Interviewer: The site features a tryptophan on one of the target's strands, offering a binder its broad aromatic face. The target is a GNAT family N-acetyltransferase from Actinomycetes, possibly just one domain of it.

Target sequence: MADWGLRPALLSDVEAVVELRAVVMRPDLERLGRYDEQRVRQRLRDAFEPEHTWTIEVGGAFAGCVALRPAEDAYWLEHFYLDPDLHGRGIGSAVMSRLLERCDRENAVVRLNVLQGSPARRLYERHGFTVEAEDPVDVFMVRGPATSDRGLLAEDDRGAQRGVGRHEHLS

Starting minibinder, 63 residues: GKFTEAEKKTVRLKIDRYPGLARELLELVGMTGLDDSEMKQKAFEWLDENKTFKEVVDLFSYA

The two are predicted to dock like this:
Amino acid sequence: MADWGLRPALLSDVEAVVELRAVVMRPDLERLGRYDEQRVRQRLRDAFEPEHTWTIEVGGAFAGCVALRPAEDAYWLEHFYLDPDLHGRGIGSAVMSRLLERCDRENAVVRLNVLQGSPARRLYERHGFTVEAEDPVDVFMVRGPATSDRGLLAEDDRGAQRGVGRHEHLS
Amino acid sequence: GKFTEAEKKTVRLKIDRYPGLARELLELVGMTGLDDSEMKQKAFEWLDENKTFKEVVDLFSYA
């Protein structure tokens, strides 16, 4: 597994995140007929909140980002992008596990959405997310907090664990 | 027109996910001048009346 870390985002990170979003989301948006170079960038600029965002660093260099935005009864896990050249090394799964451990300590529900057809859906399913609602474009997923009372019922171990894969970003 | 219960659920999640959609909905239906703190609740109240029409459906068809 590559050496990675999380750093709290700064407003000055916005353009690096913007360009990464455009790269990461392009295949899914093109498949859905919705890719627009200006819109994909401006949507992130308008929504970027450094106070809820971390950058992902690999070898001390910018490699991605992820945000947990608090809402009324849940966090929204959003803007989860990783440099495509770093996919398949378990980094996305490791980042996900760390954030979800944090959410579990807070007894928090976590929500996200992915674009229909996105391979990222399988990553989230392996981390305990299930579909809450969907339409032709978006799949909304939700995960309840894991409890510390883990020993009362054994989890069915048929769940897939992928150490490598391309399901390491959010739409 | 009416949203189905499944469609209402998706629309509510979109409003919660995308900060500007409540304002856009309320402006589309003629309810302006509200504080930011009121917009989500007012949008949900409007949805509970289940009075959708084409322009509202179109609004929620774009992510």
């Amino acid at each position: 597994m590559a050496d990675w870390g999380l750093r709290p985002a700064l407003l000055s990170d916005v353009e690096a995140v913007v360009e990464l979003r455009a790269v990461v989301m392009r295949p899914d948006l093109e498949r859905l007929g919705r890719y627009d170079e200006q819109r994909v960038r401006q949507r992130l600029r308008d929504a970027f909140e450094p106070e809820h965002t971390w950058t992902i660093e690999v070898g001390g260099a910018f490699a991605g980002c992820v945000a947990l935005r608090p809402a009324e009864d849940a966090y929204w896990l959003e803007h989860f992008y990783l440099d495509p050249d770093l996919h398949g090394r378990g980094i996305g799964s490791a980042v996900m596990s760390r954030l979800l451990e944090r959410c579990d300590r807070e007894n928090a529900v976590v929500r996200l959405n992915v674009l229909q057809g996105s391979p990222a859906r399988r990553l989230y399913e392996r981390h305990g997310f299930t579909v809450e609602a969907e339409d032709p474009v978006d799949v909304f997923m939700v995960r309840g907090p894991a409890t510390s009372d883990r020993g009362l019922l054994a989890e069915d171990d048929r769940g897939a664990q992928r150490g490598v894969g391309r399901h390491e970003h959010l739409s | 027109g009416k949203f189905t219960e499944a469609e209402k659920k998706t629309v509510r999640l979109k409003i919660d996910r995308y900060p500007g959609l409540a304002r856009e909905l309320l402006e589309l239906v003629g309810m302006t001048g509200l504080d930011d703190s009121e917009m989500k609740q007012k949008a949900f109240e409007w949805l509970d009346e289940n009075k959708t029409f084409k322009e509202v459906v179109d609004l929620f068809s774009y992510a």

How do they meet?

Designer: Mostly through the binder's first helix, which lies across that tryptophan, W76, and the target's F140 and E132. The binder's tail reaches target R34 and R43. Every structure and outcome here is computed, so all conclusions about binding are predictions. Each step is compared with the baseline, the best design so far.

Interviewer: Begin with K9N, in the binder's first helix.

Designer: It is predicted to be harmful. K9 hydrogen-bonds to the backbone of target E132 and rests against E132 and A133, while asparagine holds no lasting contact. The shorter side chain probably lacks the reach.

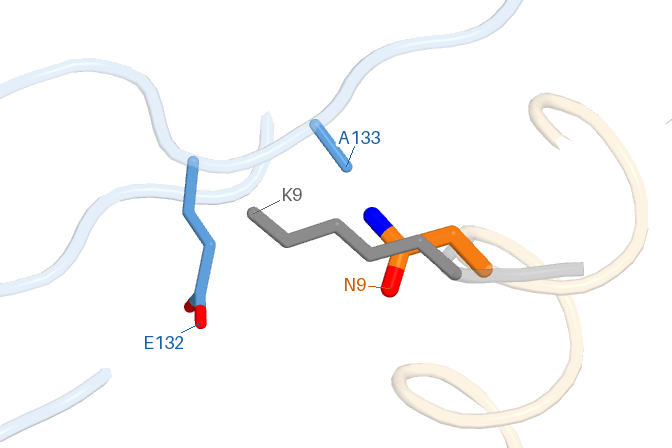
K9N near target E132 and A133, with the old side chain gray, the new one orange and target residues blue. Throughout, dashed lines are the polar contacts of just the one model drawn; a bond that most other predictions lack is treated as absent in the text.

Interviewer: What about Y18D, in the loop after that helix?

Designer: That substitution is predicted to be harmless. The tyrosine's hydrogen bond to target N113 goes, and aspartate only grazes R43. The bond seems dispensable here, but nothing is gained, so Y18 stays.

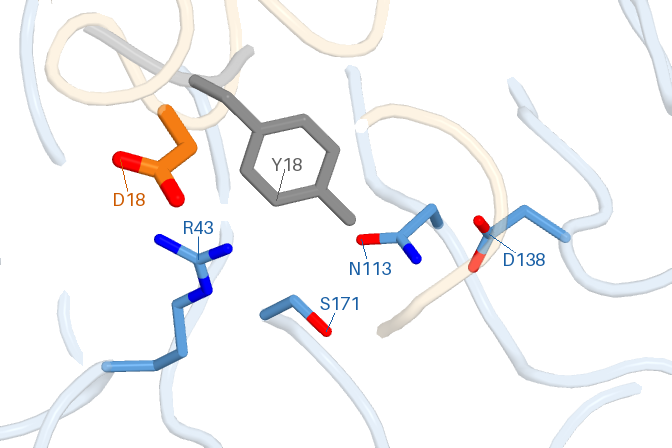
Y18D with target R43, N113, D138 and S171.

Interviewer: And L13W, back in the first helix?

Designer: The prediction is that it is harmful. Leucine sits against target W76, E132 and F140. Tryptophan keeps those and adds R111, and binder P19 picks up target D46 and A47. However, binder D16 and R17 lose their backbone hydrogen bonds to target R69, and D16 leaves W76. The bulky ring may push the end of the helix out of place.

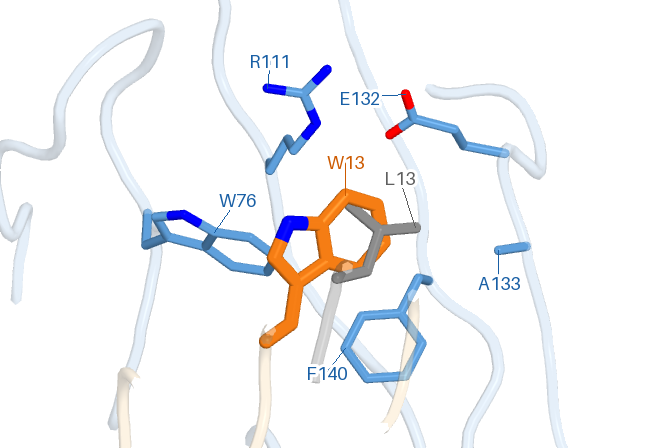
L13W among target W76, R111, E132, A133 and F140.

Interviewer: How does tryptophan fare next door, in K14W?

Designer: It is also predicted to be harmful. K14 forms a salt bridge with target D135 and lies against F140. Tryptophan has no stable contact, and the binder adopts a different pose, which suggests the charge pair helps set its position.

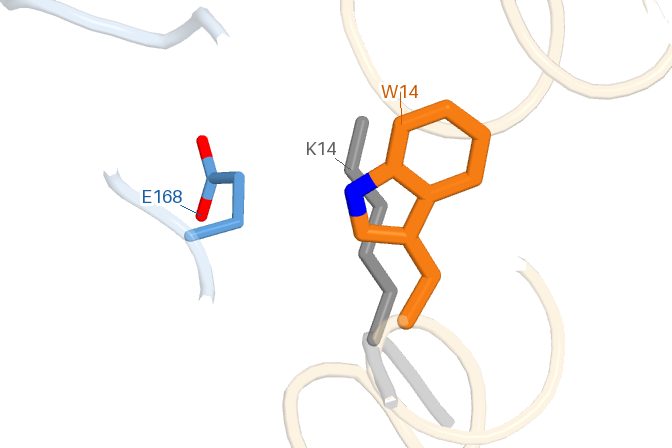
K14W with target E168, the old binder laid onto the new pose.

Interviewer: What does T10A do, on the same helix?

Designer: Trimming that side chain is predicted to be harmless. Threonine rests on target D135 and F140, whereas alanine merely brushes those, A133 and E134. Threonine's packing apparently contributes little. With no advantage to alanine, the baseline keeps T10.

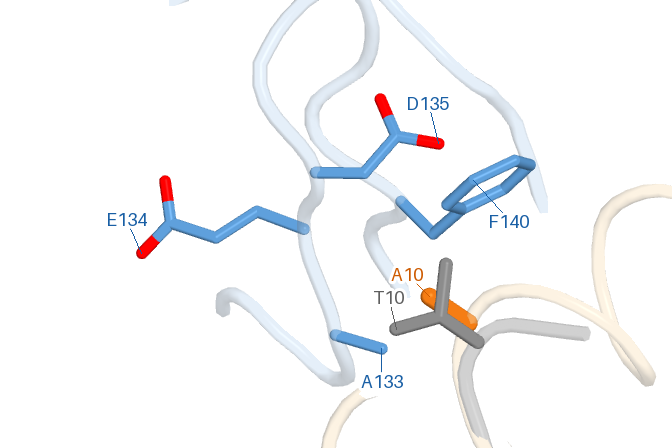
T10A beside target A133, E134, D135 and F140.

Interviewer: Suppose L13W is paired with D16W, also in the first helix.

Designer: Together they are predicted to be harmful. W13 again adds target R111. W16 keeps the aspartate's backbone bond to target R69 but packs against R69 and A71 instead of W76. Binder K9 gains a salt bridge with E132, Y18 and P19 gain some packing, and R17 loses its backbone bond to R69. L13W is unfavorable alone, so I can say only that D16W doesn't rescue it.

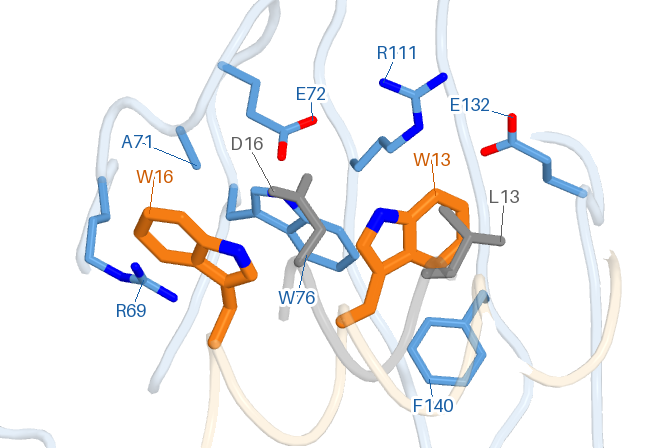
L13W and D16W with target R69, A71, E72, W76, R111, E132 and F140.

Interviewer: Take R17H, at the end of that helix.

Designer: Histidine there is predicted to be harmful. Arginine lies along target W76 and E78, forms a salt bridge with E78 and hydrogen-bonds to N113, though it sits near the like charge of R69. Histidine keeps the backbone bond to R69 and packs against W76, N113 and F140, but loses the bridge and the N113 bond. Those losses seem to outweigh both the relief from repulsion and a new hydrogen bond from binder Y62 to target R39.

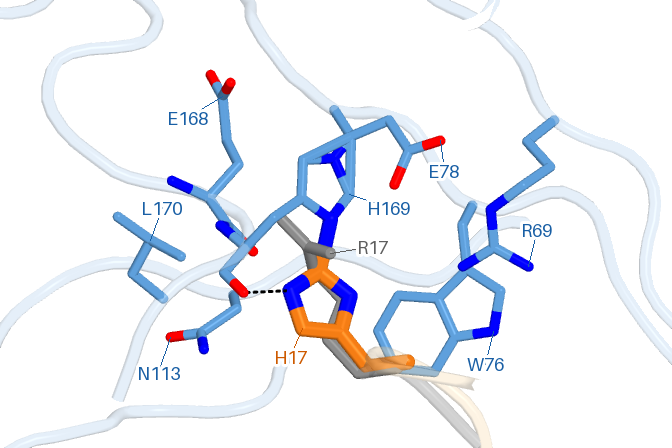
R17H with target R69, W76, E78, N113, E168, H169 and L170.

Interviewer: What happens when K9N is combined with Y62W, in the binder's tail?

Designer: This step is predicted to be very harmful. N9 only skims target E132 and A133, without the lysine's hydrogen bond. Y62 hardly meets target R34, while W62 spreads against R34, R39 and R43. The pair fares worse than K9N alone, hinting that the tryptophan adds a cost, though its contacts don't show why.

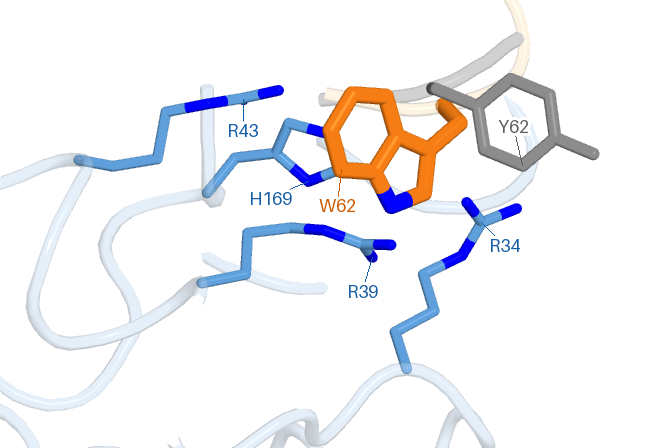
Y62W near target R34, R39, R43 and H169.

Interviewer: And reversing a charge with K14E?

Designer: That is predicted to be severely harmful. No reliable pose emerges, so there are no new contacts to read. Glutamate would put a negative charge where lysine pairs with target D135, near D138 as well. Together with K14W, this suggests the position needs its positive charge.

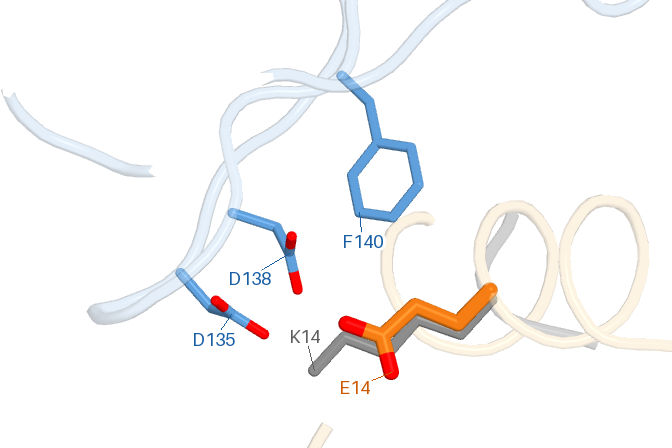
K14E with target D135, D138 and F140, the variant laid onto the earlier design's pose.

Interviewer: How about L13S with R17Y?

Designer: The combination is predicted to be very harmful. Of the leucine's partners, serine keeps only target F140. Tyrosine lies against W76, E78, N113 and F140, but the arginine's salt bridge and hydrogen bonds are gone, and binder Y18 lets go of N113 too. Either substitution could be responsible, or both.

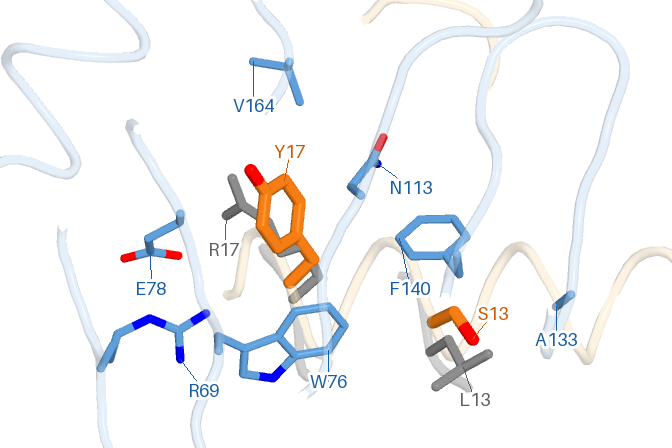
L13S and R17Y with target R69, W76, E78, N113, A133, F140 and V164.

Interviewer: What about L13A on its own?

Designer: It is predicted to be strongly harmful, and the binder has no dependable pose. A methyl group presumably can't fill the space leucine occupies between target W76, E132 and F140, which points to L13 as a hydrophobic anchor.

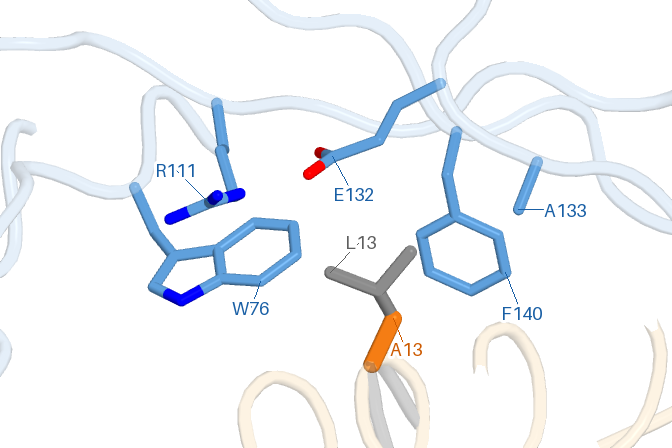
L13A with target W76, R111, E132, A133 and F140, the variant laid onto the earlier design's pose.

Interviewer: D16N swaps an acid for its amide. What follows?

Designer: The swap is predicted to be harmful. Both residues make a backbone bond to target R69 and rest on W76, so the contacts don't explain the difference. The baseline keeps its aspartate.

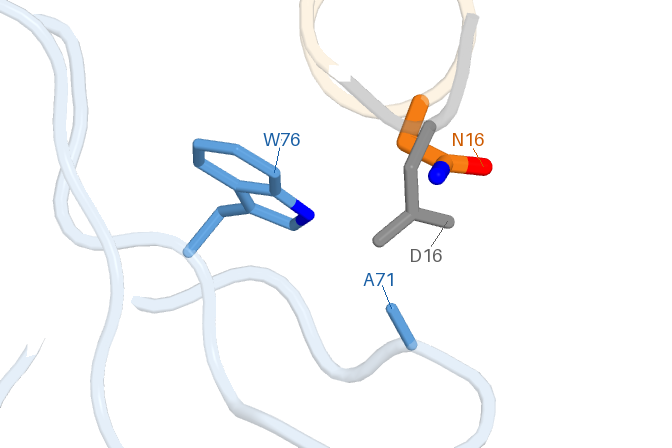
D16N beside target A71 and W76.

Interviewer: How does L13M compare?

Designer: Methionine is predicted to be harmless. It keeps target E132 and F140, though it loses the leucine's packing with W76. A flexible hydrophobic chain of similar volume seems an adequate filler, but it is no better, and L13 remains.

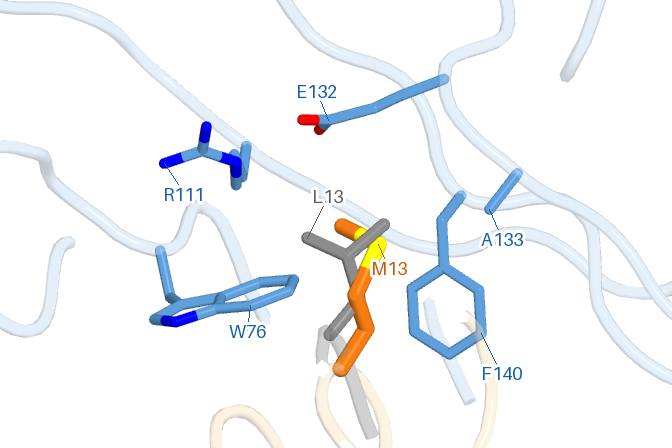
L13M among target W76, R111, E132, A133 and F140.

Interviewer: And leucine's isomer, with L13I?

Designer: That one is predicted to be very harmful. Isoleucine keeps target W76 and F140 but misses E132. Binder T10 gains a hydrogen bond to D135, while D16 loses its hold on R69 and W76, and Y18 its bond to N113. Isoleucine branches right beside the backbone, which may change how the helix sits. Shape appears to matter as well as volume.

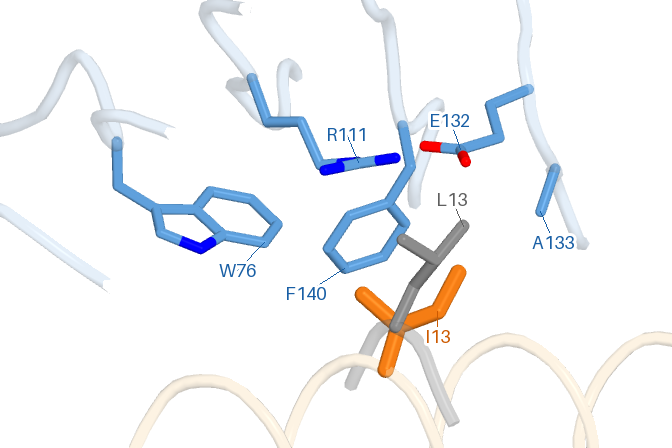
L13I among target W76, R111, E132, A133 and F140.

Interviewer: What does D16S do?

Designer: It is predicted to be helpful. Serine retains the backbone bond to target R69 and the packing with W76, and adds a hydrogen bond to W76. Asparagine also removes the charge without any benefit, so the likelier explanation is a small hydroxyl side chain that fits and bonds beside the ring. D16S enters the baseline.

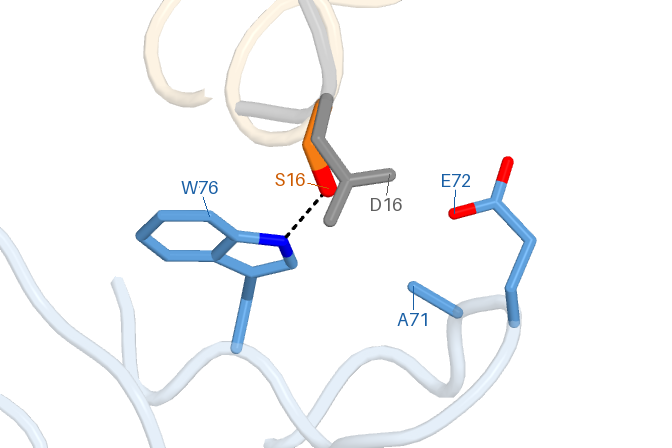
D16S beside target A71, E72 and W76.

Interviewer: On that baseline, what about Y62Q in the tail?

Designer: Glutamine there is predicted to be helpful. In this baseline the tyrosine leans on target R43, and glutamine hydrogen-bonds to it instead. Binder T10 also shifts from A133 and E134 to D135 and F140. A flexible amide that accepts hydrogen bonds plausibly suits this arginine-rich patch better than a ring does. Y62Q is carried forward with D16S.

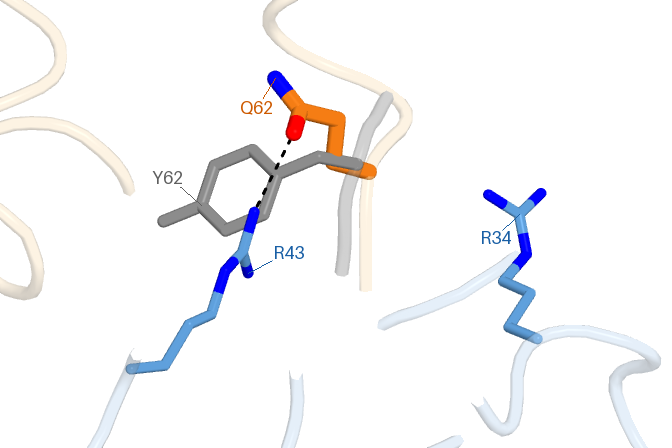
Y62Q near target R34 and R43.

Interviewer: And M31I, in a binder loop, together with A63Q at the tail's tip?

Designer: As a pair, they are predicted to be helpful. Neither residue at position 31 has a lasting target contact. A63 touches target R34 and bonds to R43 through its backbone, whereas Q63 hydrogen-bonds to R21 and lies against R43. Binder S16 gains a backbone bond to W76, and R17 settles against N113 and F140, while T10 leaves F140 and S61 loses its backbone bond to R34. The glutamine offers the visible explanation, but M31I could act through the fold, and neither is tested alone. Both join the baseline.

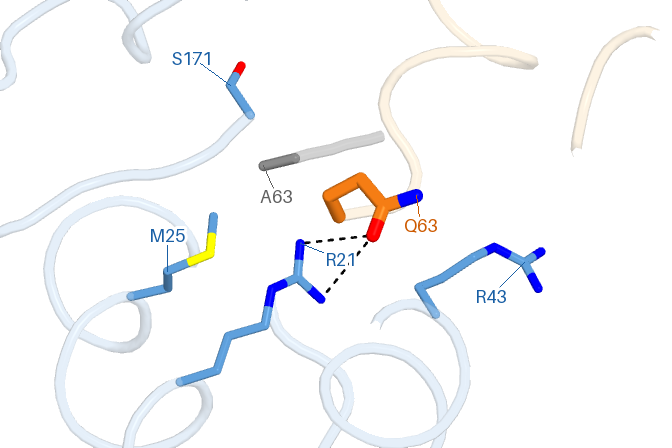
A63Q with target R21, M25, R43 and S171, the old binder laid onto the new pose.

Interviewer: Which design is best overall?

Designer: The one carrying D16S, M31I, Y62Q and A63Q. It is predicted to be far better than the start, with a confidently modelled interface.

Its sequence: GKFTEAEKKTVRLKISRYPGLARELLELVGITGLDDSEMKQKAFEWLDENKTFKEVVDLFSQQ

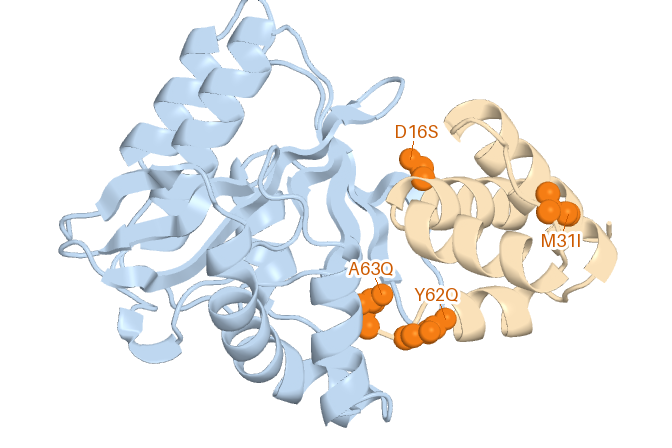
The whole final complex, target pale blue and binder pale orange, with side chains that differ from the start as orange spheres.

Interviewer: So what does this target want from a binder?

Designer: The predictions favor a helix anchored by leucine at binder position 13, against target W76, R111, E132 and F140, with methionine an acceptable alternative. Around it they favor long, positive side chains: K9 reaching target E132, K14 pairing with D135 and D138, and R17 pairing with E78 and bonding to N113. Position 16 does best as a small serine bonded to W76. Positions 10 and 18 tolerate the replacements tried.

In the tail, they favor glutamine at 62 and, less certainly, at 63, facing the target's arginines. In the final model Q62 rests on R39 rather than bonding to R43, so the exact partner may vary.

The predictions argue against alanine, isoleucine or tryptophan at 13, against asparagine at 9 or 16, and against giving up the positive charge at 14 or 17. They also give no reason to add tryptophans for extra contact, since no variant that does so improves on its baseline.